# Nanobody design against the Rubisco small subunit

The target is the small subunit of ribulose bisphosphate carboxylase (Rubisco) from *Cyanidioschyzon merolae*.

Target sequence: MRVTQGTFCYLPDLTDEQIRKQIQYAINQGWAVSVEYTDDPHPRNSYWEMWGLPLFDVKDPATIMFEVQECRKQFPNHYIKVLAFNSTKGIESTALSFIVNRPANEPGFVLRRIESNDRVQRYQIHSYATEKPEGSRY

Starting nanobody, numbered sequentially along the chain: EVQLVESGGGLVQPGGSLTLSCAASGFIETFSIEAWYRQAPGKKRELVAYITSGGRINYMKSVKGRFTISRDNAKNSVYLQMNSLRAEDTAVYYCAARSKETYREYWGQGTLVTVSS

Here is the predicted structure of the unmutated complex.
């Protein structure tokens, strides 16, 4: 089953077996796979760091799982995601994306109300990295 | 053992051009993808461009139209033609490649490009 992009921080934690099944699905589609990481999971962050180069023509999910495990070792306190995309359509055709690592202590996101001089209330999503919720350390 | 060696970096004025080369040496593997990365002082490393073994090319948005990646299979080399250079292009540029057979990733030592008047 394909995991949709966007509100990834609300997705359930996947076990390594579930992650492997998602990767197998991507391999069966013939998609290229990349691993990305960030310390800022805010939905507006479109510039995740790449963990190495995309992998093409992978036949065995273990190859991708190896990269995931190495990225976890290097960045245990980062969010890490796996993306798959159709290599014939380029990067803009991302077909699935899902989280494979979360920091052990994460407060998630909070809505912050912003008032303006014109009395219009606006809401902004903040990651924990910019404002710590009460009682937790990120 | 495969080694990647970048060359062609240097000092150039804004609006100028440079060509970077990345030559692979040692035991030659087939690469599924070859890429250029760059890292400016105080910034994270970022992907600039890649070319796949099938010939698909991709560029980061800020360099599209100014930079061209190409490959010469006979010389086992990848090039980055950089035109209309800007101060923001100042960085150490790294060549990287991934083996088609082993999926191992190789990196060069980097070549410095400085764009200033």

All structures and binding effects here come from computation, not measurement.

## The CDR2 and CDR1 contacts

The first design makes the substitution R56Y in the binder's CDR2, where Arg56 lies against target Ser87 and Thr88 and hydrogen-bonds to their backbone. Modelled in complex with the target, the variant is seemingly no different as a binder. Its pose is too uncertain to say what the tyrosine touches. The starting nanobody remains the template, the best design so far, on which each new substitution is made.

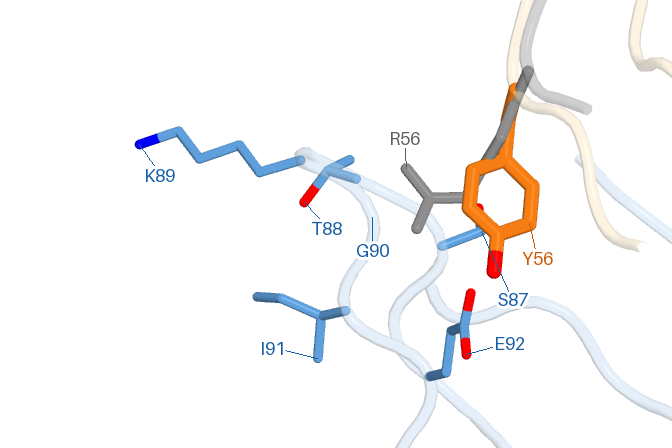
R56Y beside target residues Ser87 to Glu92, with the old side chain in gray, the new one in orange and the target's residues in blue. Only one of the repeated predictions is pictured each time, with dashes for its possible hydrogen bonds; the discussion ignores those that don't recur across predictions.

I33V shortens a CDR1 isoleucine that rests on target Leu53, Pro54 and Phe56. The nanobody ends up with worse predicted binding, and the template keeps Ile33. No reliable pose emerges, so contacts cannot explain the loss.

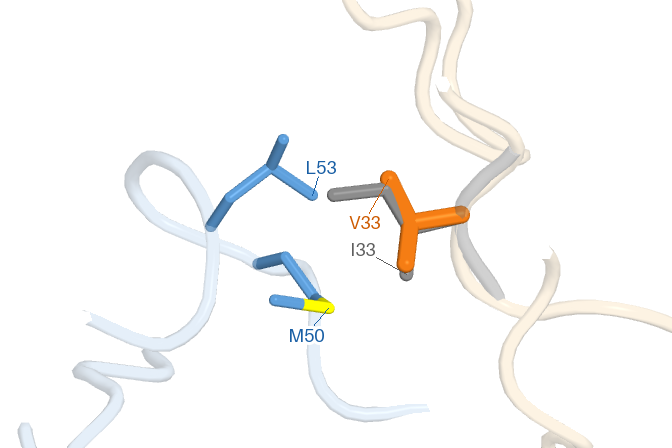
I33V near target Met50 and Leu53, with the old binder laid onto the new pose.

R56S puts a small polar residue in place of the arginine lying along target Ser87 and Thr88. Predicted binding goes up, and this design becomes the template. Serine only grazes those residues, which suggests that accommodating the long, flexible arginine costs more than its hydrogen bonds repay.

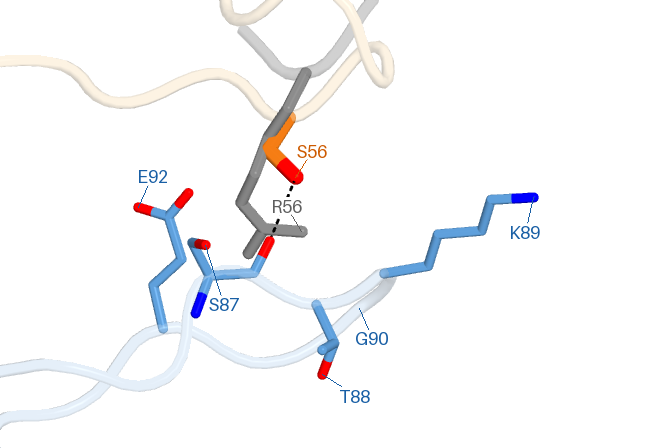
R56S with target Ser87 to Gly90 and Glu92.

S56H replaces that lightly touching serine with an imidazole ring. Computed affinity is preserved, and Ser56 stays. Histidine contacts target Ser87 and Thr88 and hydrogen-bonds to the Ser87 backbone. Binder Tyr37 and Tyr103, however, lose hydrogen bonds to the target, which may offset the gain.

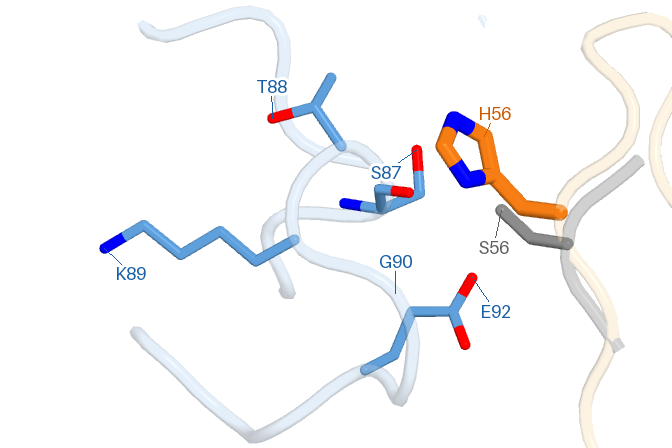
S56H with target Ser87 to Gly90 and Glu92.

## CDR3 and the neighbouring loops

R98I changes a CDR3 arginine that lies against target Leu53 and Leu55 and hydrogen-bonds to the backbone of Leu53 and Pro54. Per the model, it probably lowers affinity sharply, so Arg98 stays. The complex has no dependable pose, but one plausible cause is that isoleucine's side chain cannot donate hydrogen bonds.

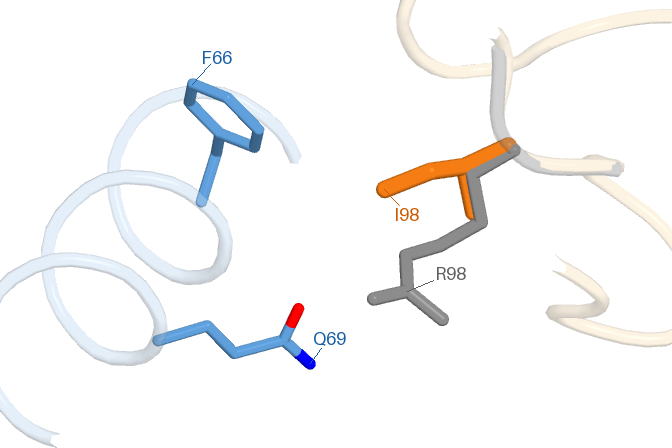
R98I near target Phe66 and Gln69, with the old binder laid onto the new pose.

In CDR2, N58Y replaces an asparagine hydrogen-bonded to target Glu92. The modelled variant seems to bind about equally well and is not carried forward. Tyrosine leans on Glu92 instead, and binder Tyr50, Ser56 and Lys61 gain hydrogen bonds to the target backbone while binder Tyr37 loses its bond to target Gly52. Added contacts need not mean added affinity.

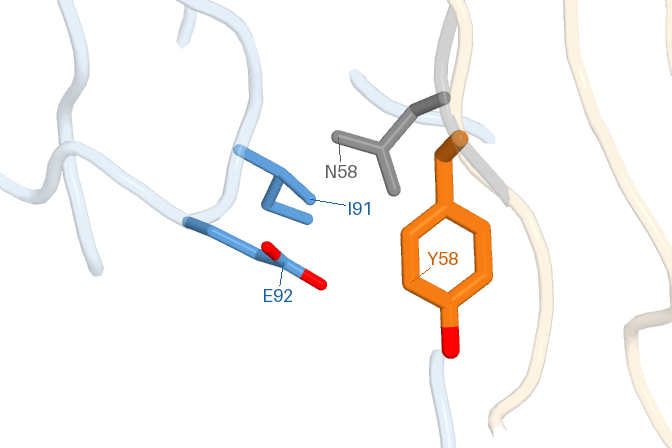
N58Y beside target Ile91 and Glu92.

R98K keeps the positive charge but removes the guanidinium group from the residue bonded to the backbone of target Leu53 and Pro54. The nanobody ends up binding worse in the prediction, and the template is unchanged. Lysine touches target Leu53, Pro54 and Leu55 without those hydrogen bonds, and the pose shifts. Charge alone appears insufficient, perhaps because arginine's flat array of donors fits the backbone carbonyls better.

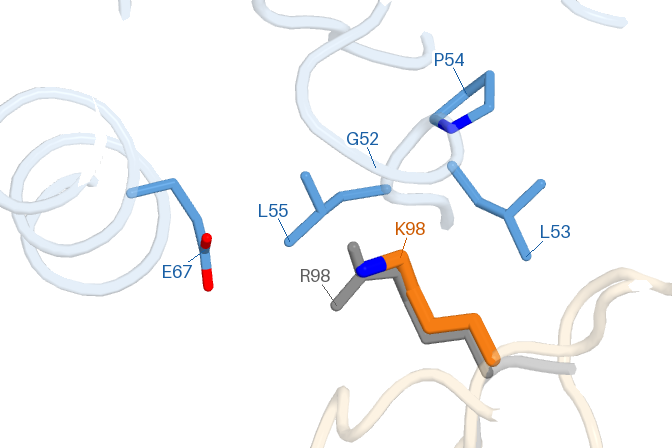
R98K with target Gly52 to Leu55 and Glu67.

S32Y enlarges a CDR1 serine that sits against target Phe56. Expected binding goes down steeply, so Ser32 is retained. The variant cannot be placed with confidence; there may simply be no room for a ring here.

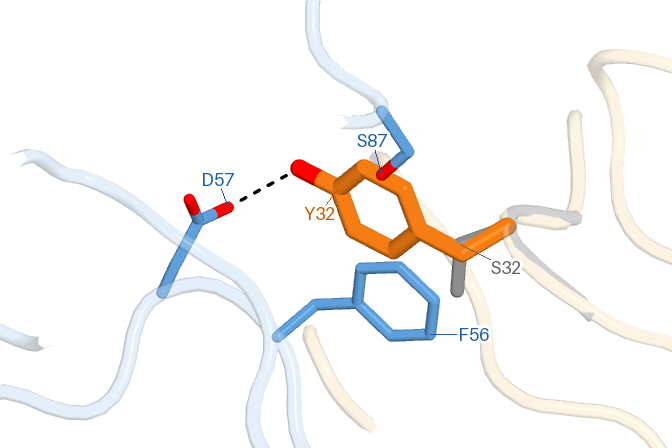
S32Y near target Phe56, Asp57 and Ser87, with the old binder laid onto the new pose.

R98E reverses the charge of the arginine that runs along target Leu53 to Leu55. Predicted affinity falls a long way, and the substitution is dropped. There is no trustworthy pose to inspect, but a carboxylate cannot donate hydrogen bonds and would likely be a poor partner for backbone carbonyls.

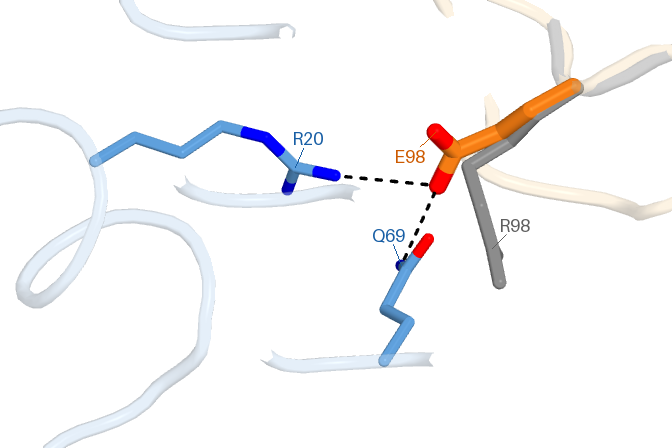
R98E near target Arg20 and Gln69, with the old binder laid onto the new pose.

## Around target Leu53

I33V is now made on the Ser56 template, trimming the isoleucine that touches target Leu53, Pro54 and Phe56. Per the model, it probably boosts affinity, and Val33 joins the template. Valine keeps Leu53 and Phe56 but releases Pro54, which binder Tyr50 picks up, so the smaller residue may let its neighbours settle differently. The same substitution was unfavourable alongside Arg56: its predicted effect depends on the rest of the binder.

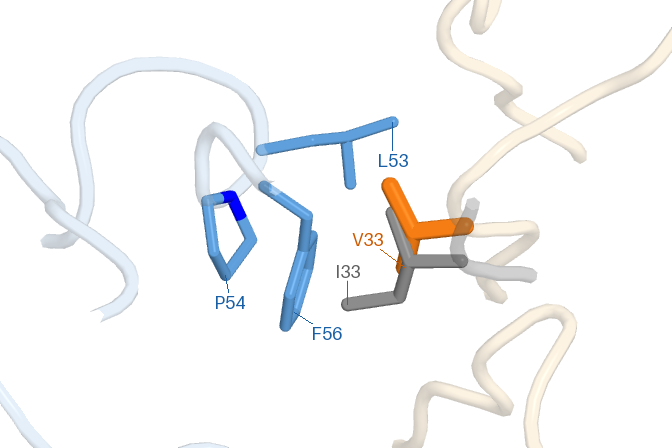
I33V with target Leu53, Pro54 and Phe56.

E105Q neutralizes a CDR3 glutamate that lies against target Gly52 and Leu53 and hydrogen-bonds to the Leu53 backbone. The modelled variant is seemingly neither stronger nor weaker, and Glu105 stays. Glutamine keeps both the bond and the contact with Leu53, suggesting that the negative charge is dispensable.

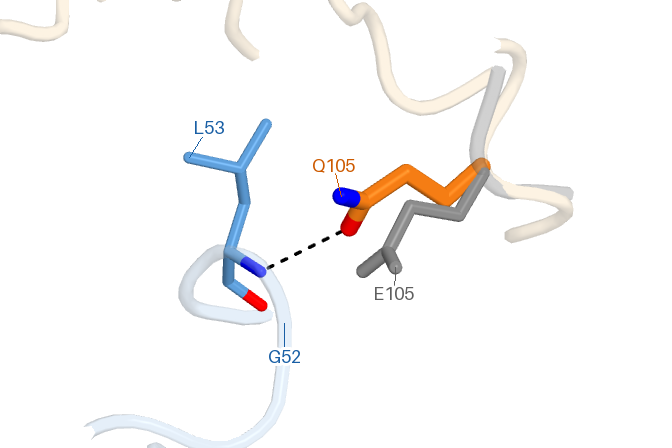
E105Q beside target Gly52 and Leu53.

E34M replaces a CDR1 glutamate that has no consistent contact with the target. The nanobody ends up with better predicted binding, and Met34 is carried forward. Methionine makes no lasting contact either, so the interface does not explain the gain. An indirect effect on the nanobody's own packing is possible.

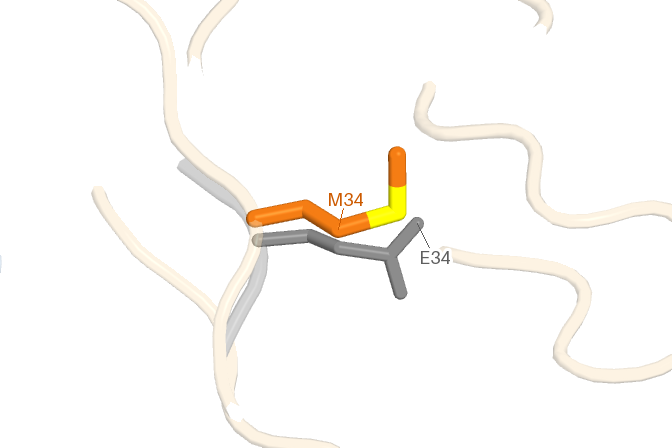
E34M, with no target residue close enough to be drawn.

V33W puts a bulky indole where valine meets target Leu53 and Phe56. Computed binding goes down sharply, and the template keeps Val33. No convincing pose is found. Crowding is a likely cause, since even a hydrophobic site has limited room.

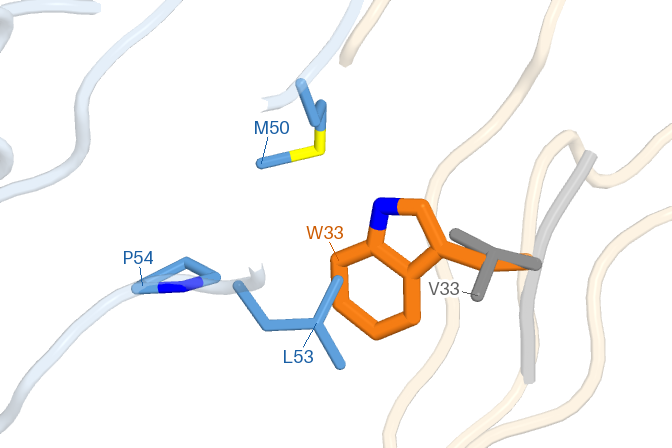
V33W near target Met50, Leu53 and Pro54, with the old binder laid onto the new pose.

E105T shortens the residue that touches target Gly52 and bonds to the Leu53 backbone. Modelled affinity drops heavily, so Glu105 remains. Threonine only brushes Leu53 and loses the hydrogen bond, while binder Arg98 loses its packing against Leu53 and the salt bridge it makes to target Glu67 in this template. Since glutamine is tolerated, reach probably matters more than charge.

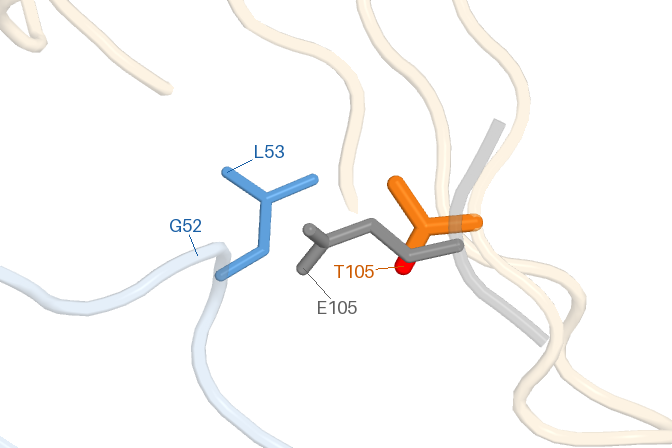
E105T beside target Gly52 and Leu53.

V33I restores the original isoleucine, now next to binder Met34, where valine contacts target Leu53 and Phe56. According to the model, it probably lowers affinity greatly, and Val33 stays. Isoleucine regains target Pro54, and polar contacts appear elsewhere, but binder Tyr37 loses a hydrogen bond to the backbone of target Met50. These changes do not readily explain so large a loss.

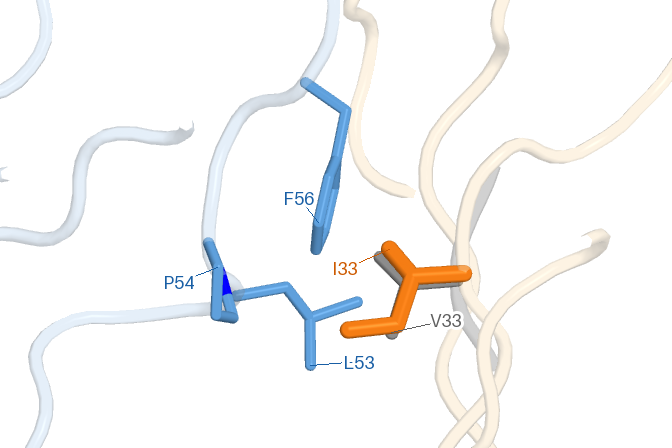
V33I with target Leu53, Pro54 and Phe56.

## The rim and centre of the interface

T30I makes a CDR1 position hydrophobic where threonine has no stable contact with the target. The variant seems no different as a binder when modelled, and it is not adopted. Isoleucine also fails to engage the target, which may be why the change matters little.

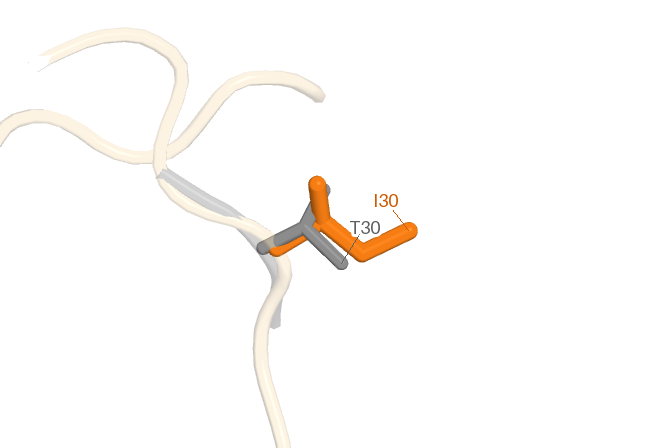
T30I, with no target residue close enough to be drawn.

R98F substitutes an aromatic ring for the arginine that bonds to the backbone of target Leu53 and Pro54 and pairs with Glu67. Predicted binding ends up worse, and Arg98 is kept. The nanobody adopts a different pose, with phenylalanine against target Met50, Leu53, Pro54, Phe56 and Phe85. This hydrophobic contact apparently cannot replace arginine's directional bonds.

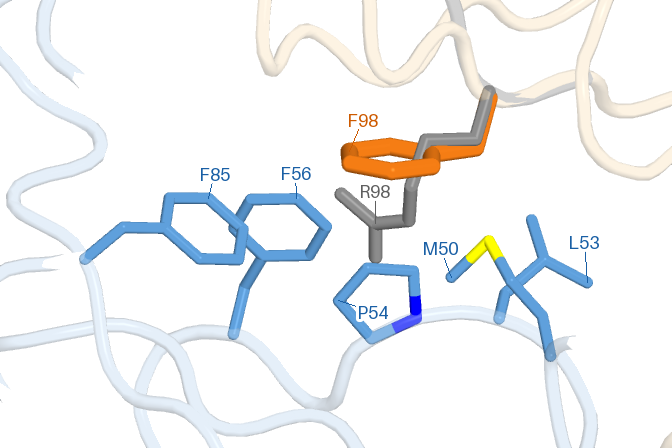
R98F with target Met50, Leu53, Pro54, Phe56 and Phe85, the old binder laid onto the new pose.

S56I places a branched hydrophobic residue where the CDR2 serine just reaches target Ser87. Computed binding stays put, as does the template. Isoleucine rests against target Ser87, Gly90 and Glu92. Given the similar result with histidine, this position seems to accept medium-sized residues without profiting from their contacts.

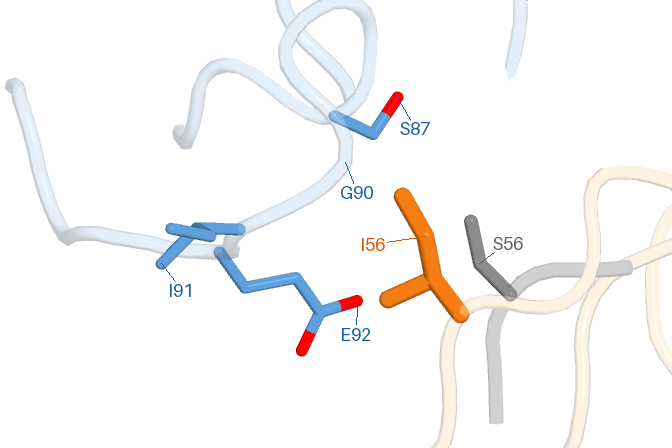
S56I with target Ser87, Gly90, Ile91 and Glu92.

Y103V removes a CDR3 tyrosine that lies on target Val58 and Thr63 and hydrogen-bonds to the Asp57 backbone. Predicted affinity declines, and Tyr103 stays. Valine only skims target Leu55 and Thr63, and the salt bridge from binder Arg98 to target Glu67 disappears. The tyrosine probably both spans the gap to the target and helps position Arg98.

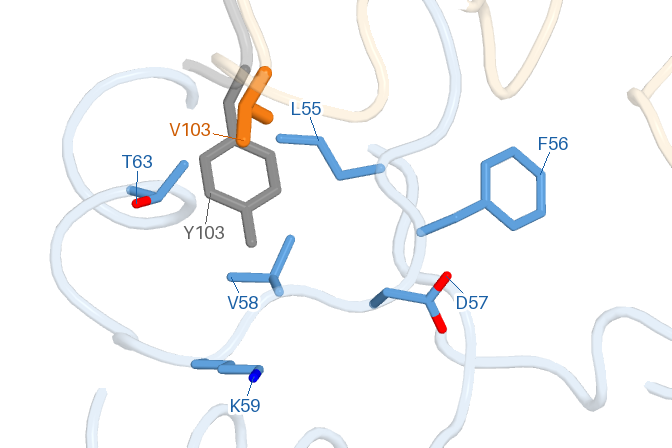
Y103V with target Leu55 to Lys59 and Thr63.

## The whole interface

The best design combines I33V, E34M and R56S. It is predicted to bind far better than the starting nanobody, with moderate confidence in the modelled interface.

Final sequence: EVQLVESGGGLVQPGGSLTLSCAASGFIETFSVMAWYRQAPGKKRELVAYITSGGSINYMKSVKGRFTISRDNAKNSVYLQMNSLRAEDTAVYYCAARSKETYREYWGQGTLVTVSS

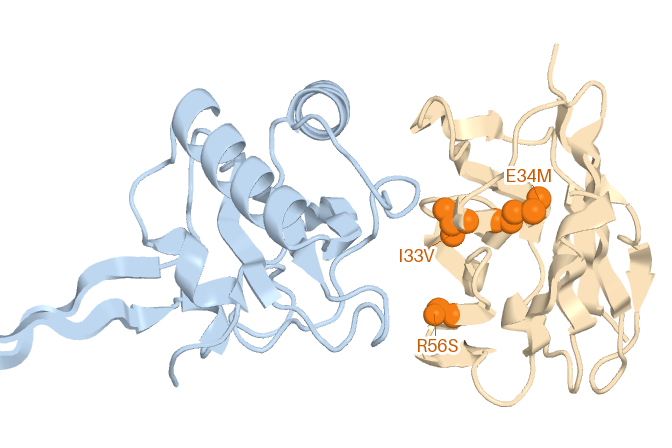
The final complex, with the target in pale blue, the binder in pale orange and the side chains changed by I33V, E34M and R56S as orange spheres.

The predictions favor a binder that covers the hydrophobic side chains of the target loop from Met50 to Val58 while hydrogen-bonding to its backbone. In CDR3, that means arginine at 98, a long polar residue such as glutamate or glutamine at 105, and tyrosine at 103. Binder Tyr37, Leu47, Tyr50 and Thr52 also meet this loop, and binder Lys61 reaches target Tyr47, although no substitution tests their importance.

In CDR1, the predictions favor small residues against target Phe56: serine at 32 and, once binder position 56 is serine, valine at 33. Methionine is preferred to glutamate at 34 despite making no steady contact. At binder position 56, serine is preferred to arginine, with histidine and isoleucine doing about as well as serine, while the substitutions tried at 30 and 58 make little difference. The predictions argue against replacing Arg98, shortening the side chains at 103 or 105, and putting large aromatic rings at 32 or 33.